Biochemist: A phenylalanine sits beside a leucine on a helix of our target, an AlpA family transcriptional regulator from Methylobacterium. The binder facing it is a nanobody.

Target sequence: MPRSVRTSERPERPALPFAPKGISRLEAARYVGVSVTTFDEMVRERLMPRPKQVGSRVLWDRAQVDLFFEALPEREANQESDEDILARLG

Starting nanobody: EVQLVESGGGQVETGGSLRLSCQASGSLDDIDLMAWFRQRPGKEREFVATILLAADSTTYGSSVKGRFTISRDNAKSTVYLQMNSLKPEDTAVYYCYAYEDGVESWGQGTQVTVSS

The predicted pose of the binder on its target:
């Protein structure tokens, strides 16, 4: 059985390179936690980086995806509070 | 490719303020994201603040939140970092970063030194 810390492994042990620098469209969407359709829309809206062409493959730079994700609007900065949202749904 | 020129660095006492500027060679409308990073002595480069230009969304690193403000002036093609309530641990080389249509660009860096 895998240990949950496959995960949170000991600090001396380098992480296995199962998270490549270049990730596919499906992988990028999964990494961000959205559908592929939503991820495509984010790219069109300049909320996510554009992919790289590597031969016949289209890949996203994972570090760039991270940077754009960190820059996305925080709920409170650009959106109603949870209280405001819940009041409207009533 | 965007050219970035930082300015506004210098020496200031603890509790003081500085404003850094990063002028881009082209229109900010063409840039997807701009950010400030810093490298403190003996440390790796770290994220400070970002502005996602299409959404006009700003985000800050936890150590500077509430003290630093990133803003922009489209007419001058410039992004600013207003640094208030400065502390000695804010001493670092500050770098401007831009991402435009797949291309990353970095400024030369500007030194900020906060004395006790």
């Amino acid at each position: 059985m895998p240990r949950s810390v496959r995960t949170s492994e000991r600090p001396e042990r380098p992480a296995l390179p199962f998270a490549p620098k270049g990730i596919s469209r499906l992988e990028a969407a999964r990494y961000v936690g959205v559908s592929v359709t939503t991820f495509d829309e984010m790219v069109r809206e300049r909320l996510m980086p554009r992919p790289k062409q590597v031969g016949s493959r289209v890949l996203w730079d994972r570090a760039q995806v991270d940077l754009f994700f960190e820059a996305l609007p925080e709920r409170e900065a650009n959106q109603e509070s949870d209280e405001d949202i819940l009041a409207r749904l009533g | 490719e965007v050219q970035l020129v930082e300015s506004g660095g210098g020496q200031v006492e603890t509790g003081g303020s500085l404003r850094l500027s990063c002028q881009a060679s082209g229109s900010l409308d063409d840039i997807d994201l701009m950010a400030w990073f810093r490298q403190r002595p003996g440390k790796e480069r770290e994220f400070v603040a970002t502005i996602l230009l299409a959404a006009d969304s700003t985000t800050y690193g936890s150590s500077v939140k509430g003290r630093f403000t990133i803003s922009r002036d489209n007419a001058k093609s410039t992004v600013y970092l207003q640094m208030n309530s400065l502390k000695p641990e804010d001493t670092a080389v500050y770098y401007c970063y831009a991402y435009e249509d797949g291309v990353e660009s970095w400024g030369q860096g500007t030194q900020v030194t906060v004395s006790s």

How do they meet?

Structural biologist: All structures and outcomes here are computed predictions, not measurements. Numbering runs sequentially along each chain, without an antibody scheme. The nanobody covers that pair, target Phe68 and Leu67. CDR1 reaches target Arg46, CDR2 lies along target Ala71 to Pro73, and CDR3 meets target Gln64.

Biochemist: The first step on the nanobody is Ala54→Leu + Glu104→Asn. What happens?

Structural biologist: The modelled interface deteriorates sharply. Originally, CDR2's Ala54 grazes target Glu45 and Arg46, and CDR3's Glu104 rests against target Gln64. The variant cannot be placed reliably, and neither swap can be singled out. The start remains the working design.

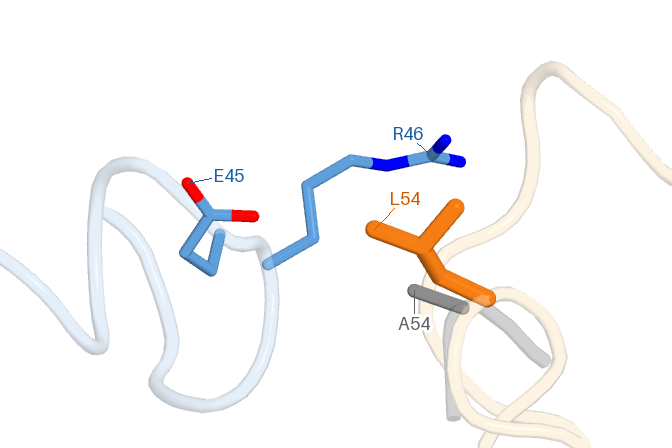
Ala54→Leu near target Glu45 and Arg46, with the old side chain gray, the new one orange and target residues blue. Each close-up shows one of several predicted models, with close polar atoms joined by dashes; the text counts only contacts that most of the models share.

Biochemist: What about Thr59→Phe + Glu104→Ser?

Structural biologist: This variant is more likely to bind, by the model, and becomes the working design. In CDR2, Phe59 lies against target Glu70, whose backbone the threonine hydrogen-bonded. Ser104 turns packing against target Gln64 into a hydrogen bond. Elsewhere, binder Phe47 and Thr50 gain contact with target Leu67, and binder Asp30's backbone bonds to target Arg46, while binder Lys65 loses its salt bridge to target Glu74. Either swap could be responsible.

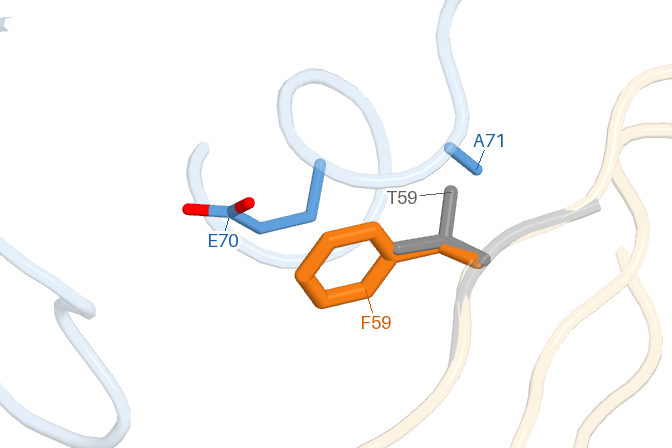
Thr59→Phe beside target Glu70 and Ala71.

Biochemist: And Leu52→Phe + Tyr97→Gly?

Structural biologist: Together they are predicted to diminish binding greatly. CDR2's Leu52 nestles among target Leu47, Phe68, Ala71 and Leu72, and CDR3's Tyr97 covers target Leu67. No dependable pose remains. The new ring may crowd the pocket, or glycine may leave a gap.

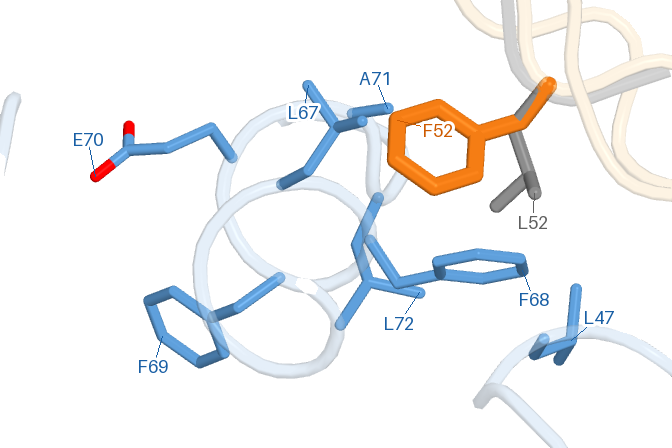
Leu52→Phe among target Leu47, Phe68, Ala71 and Leu72.

Biochemist: How does Tyr97→Leu fare?

Structural biologist: Predicted binding is about unchanged, so tyrosine stays. Leucine only brushes target Leu67. Binder Tyr99 picks up that contact, perhaps compensating, but lets go of target Pro49 and Arg50. The ring at 97 seems dispensable.

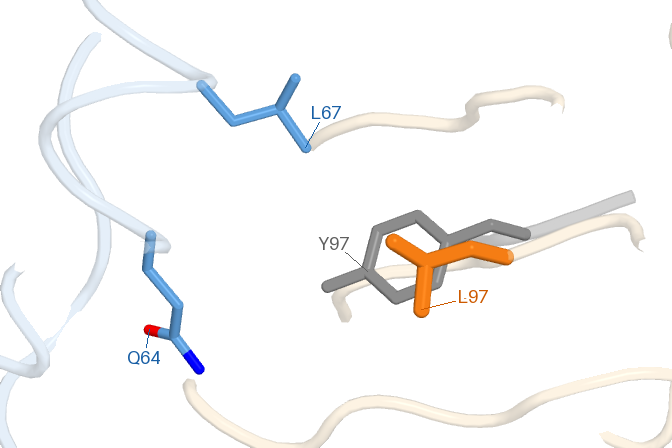
Tyr97→Leu with target Gln64 and Leu67.

Biochemist: What does Ile31→Arg + Tyr97→Trp do?

Structural biologist: The modelled interface deteriorates. In CDR1, Ile31's backbone hydrogen bond to target Arg46 gives way to a glancing touch. Trp97 still covers target Leu67, but the pose shifts and binder Ser104 loses its bond to target Gln64. Repulsion between arginines or tryptophan's bulk could be the cause.

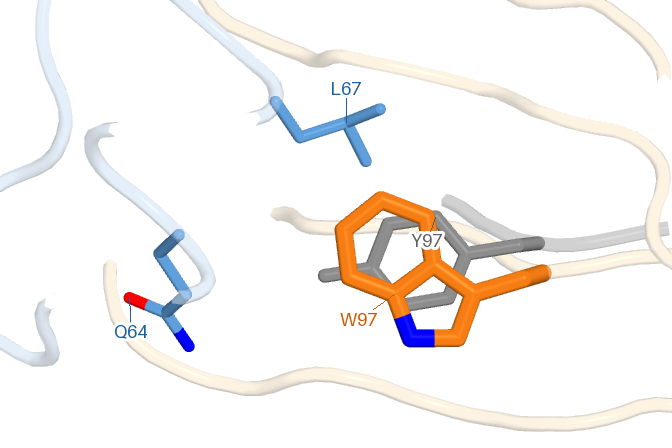
Tyr97→Trp with target Gln64 and Leu67.

Biochemist: And Ala55→Ser, in CDR2?

Structural biologist: The nanobody is far less likely to bind, by the model. Alanine's methyl sits against target Pro73, whereas the serine variant finds no convincing placement. A hydroxyl may be costly to bury against that nonpolar ring.

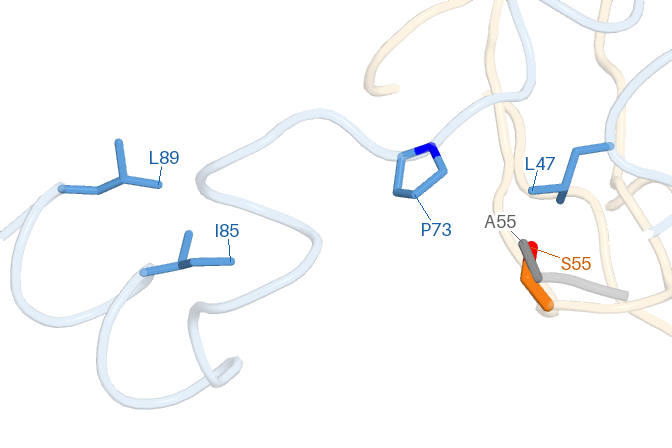
Ala55→Ser near target Leu47, Pro73, Ile85 and Leu89.

Biochemist: What comes of Tyr99→Leu, in CDR3?

Structural biologist: The modelled interface holds level, and the working design stays. Leucine keeps the packing against target Gln64 and Phe68, but gives up target Pro49 and the hydrogen bond to target Arg50's backbone. Tyrosine's longer reach therefore looks optional.

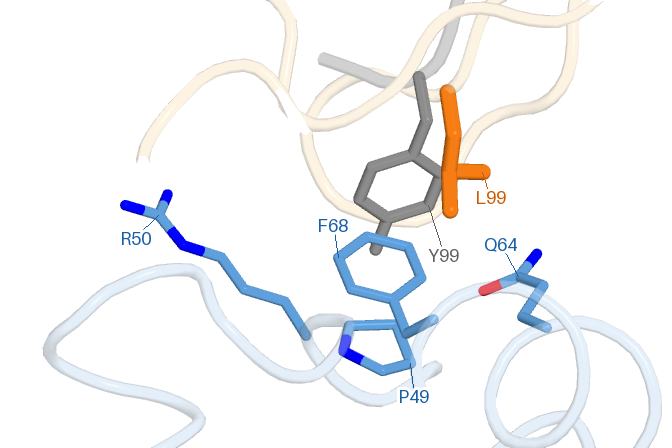
Tyr99→Leu with target Pro49, Arg50, Gln64 and Phe68.

Biochemist: And Thr50→Gln, in CDR2?

Structural biologist: That swap is predicted to diminish binding severely. Threonine fits against target Leu67 and Ala71; with glutamine, the pose becomes uncertain. A longer, polar side chain probably suits this close hydrophobic contact poorly.

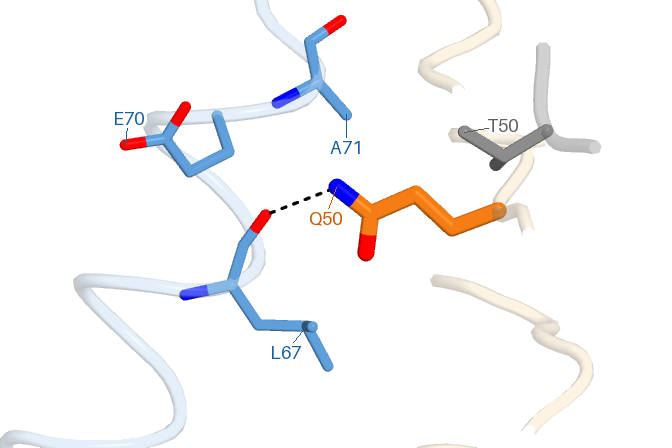
Thr50→Gln beside target Leu67, Glu70 and Ala71.

Biochemist: What about Ala54→Val?

Structural biologist: The modelled interface improves, and valine joins the working design. Both side chains lean on target Arg46, and binder Asp30 loses its backbone bond to that arginine, so the contacts do not explain the gain. Valine may cover more of the arginine's aliphatic stem.

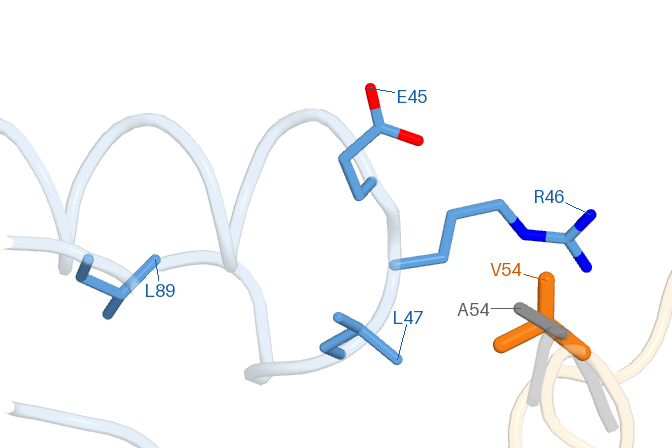
Ala54→Val near target Glu45, Arg46, Leu47 and Leu89.

Biochemist: How does Leu52→Phe + Ser104→His fare?

Structural biologist: By the model, it is much less likely to bind. Leu52's fit in the hydrophobic pocket and Ser104's bond to target Gln64 give way to an unreliable pose. Both steps containing Phe52 end this way, which suggests crowding, though neither isolates it.

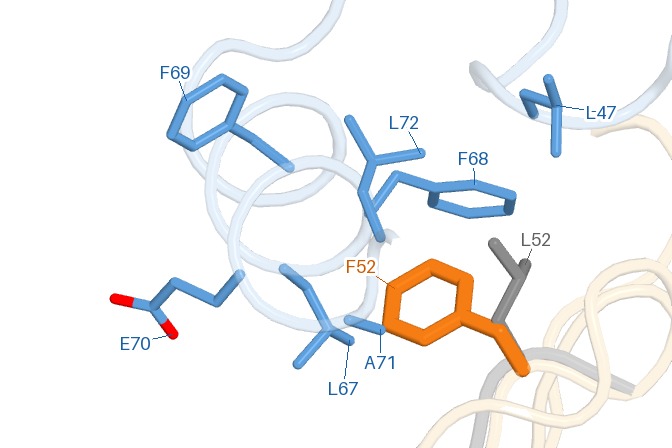
Leu52→Phe among target Leu47, Phe68, Ala71 and Leu72.

Biochemist: And Ser57→Glu, in CDR2?

Structural biologist: The modelled interface deteriorates badly. Serine hydrogen-bonds to target Ala71's backbone and touches target Pro73, while the variant has no trustworthy placement. Glutamate is longer and cannot donate a hydrogen bond to a carbonyl, which may explain it.

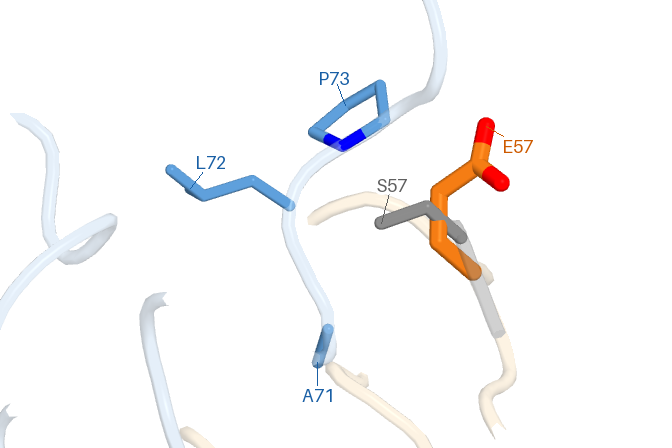
Ser57→Glu beside target Ala71, Leu72 and Pro73.

Biochemist: What does Tyr99→Val do?

Structural biologist: It is predicted to boost binding, and enters the working design. Valine retains target Gln64 and Phe68 while dropping target Pro49 and Arg50, and binder Gly102 gains a backbone hydrogen bond to Gln64. Leucine keeps the same packing without a gain, so valine's shorter, branched shape may let the loop settle closer, though the two swaps are made on different backgrounds.

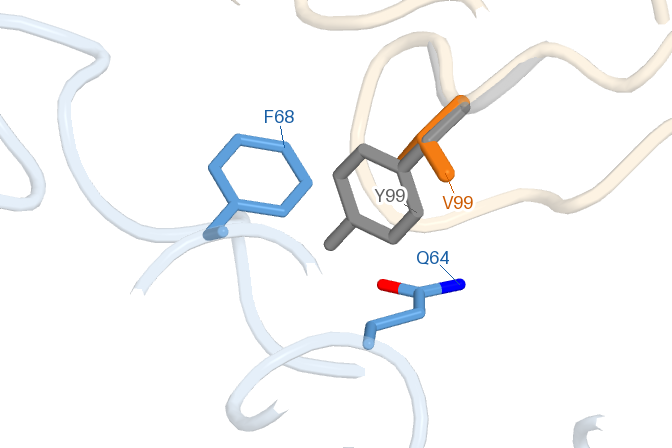
Tyr99→Val with target Gln64 and Phe68.

Biochemist: And Ser57→Lys + Tyr97→Phe?

Structural biologist: The pair leaves the nanobody less likely to bind, by the model. Lys57 touches target Pro73 but lacks serine's bond to target Ala71, and binder Ala55 loses contact with that proline. Phe97 still covers target Leu67. The contacts point toward lysine, without proving it.

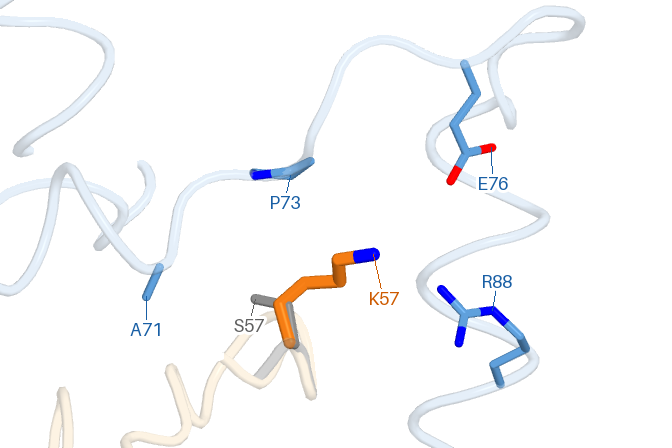
Ser57→Lys near target Ala71, Pro73, Glu76 and Arg88.

Biochemist: What about Leu33→Phe, in CDR1?

Structural biologist: The modelled interface deteriorates steeply. Like leucine, the ring contacts target Leu67 and Phe68, but binder Thr50 comes away from Leu67. Extra bulk may prop the surfaces apart, although the contacts hardly explain so large a drop.

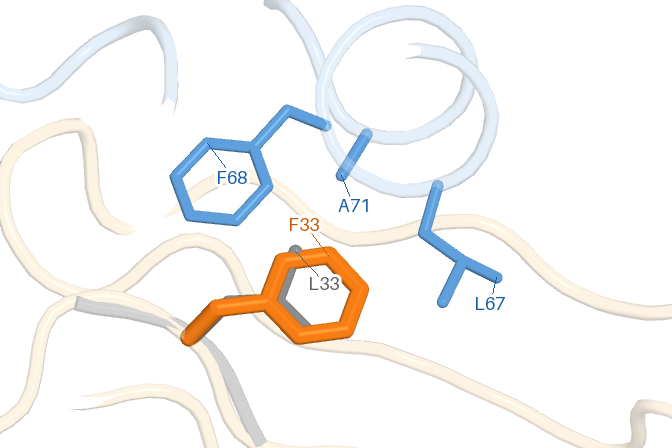
Leu33→Phe beside target Leu67, Phe68 and Ala71.

Biochemist: And Val103→Ile, in CDR3?

Structural biologist: Predicted binding is much the same, so valine stays. Either residue merely skims target Gln64, and the added carbon apparently finds little to touch.

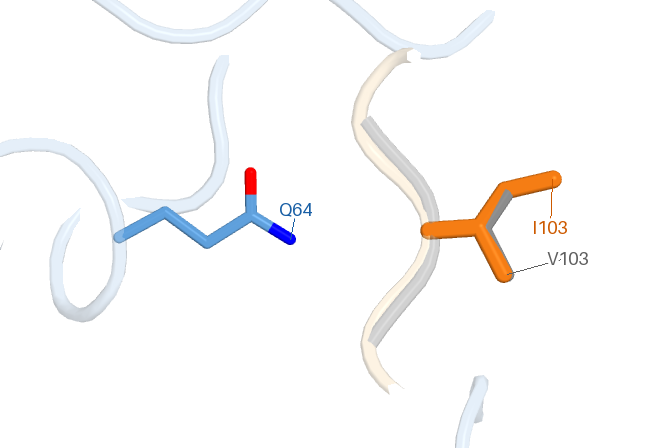
Val103→Ile near target Gln64.

Biochemist: How does Asp32→Tyr fare, in CDR1?

Structural biologist: It is predicted to diminish binding. Aspartate touches target Phe68 and forms a salt bridge with target Arg46. Tyrosine lies against both, plus target Arg50, but cannot pair charges. Binder Ile31 also loses its hydrogen bond to Arg46, as do binder Gly102 and Ser104 to target Gln64. The broader packing seems not to repay those losses.

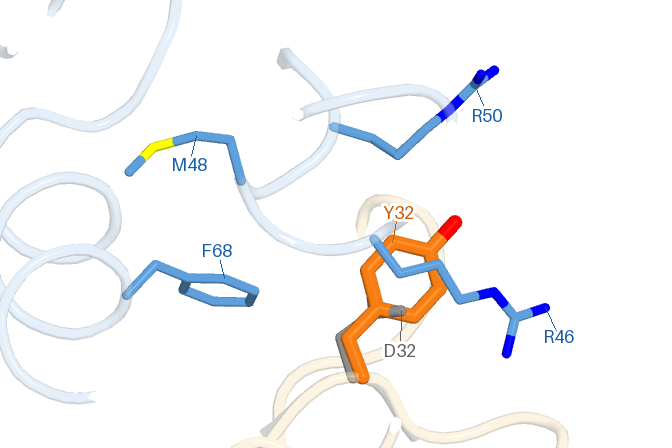
Asp32→Tyr with target Arg46, Met48, Arg50 and Phe68.

Biochemist: Which design comes out best overall?

Structural biologist: The one carrying Ala54→Val + Thr59→Phe + Tyr99→Val + Glu104→Ser. By the model, it is far more likely to bind than the start, and its interface is predicted with confidence.

Final sequence: EVQLVESGGGQVETGGSLRLSCQASGSLDDIDLMAWFRQRPGKEREFVATILLVADSTFYGSSVKGRFTISRDNAKSTVYLQMNSLKPEDTAVYYCYAVEDGVSSWGQGTQVTVSS

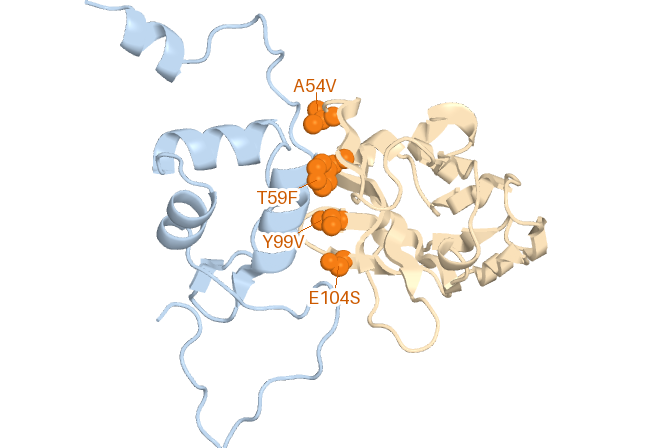
The final complex, with the target pale blue, the binder pale orange and side chains that differ from the start as orange spheres.

Biochemist: So what does this target want from a binder?

Structural biologist: The predictions favor modestly sized side chains over the hydrophobic patch around target Leu67, Phe68 and Ala71: binder Leu33, Thr50, Leu52 and Val99, with tyrosine or leucine at 97. At target Arg46, they favor binder Asp32's negative charge and Val54's compact packing. Near target Pro73, they favor a small nonpolar Ala55 and a short hydrogen-bond donor, Ser57, on the binder. Binder Phe59 against target Glu70 and binder Ser104 bonded to target Gln64 are supported only as a pair.

They argue against aromatic rings at binder positions 32, 33 and probably 52, glutamine at 50, a hydroxyl at 55, and long charged side chains at 57.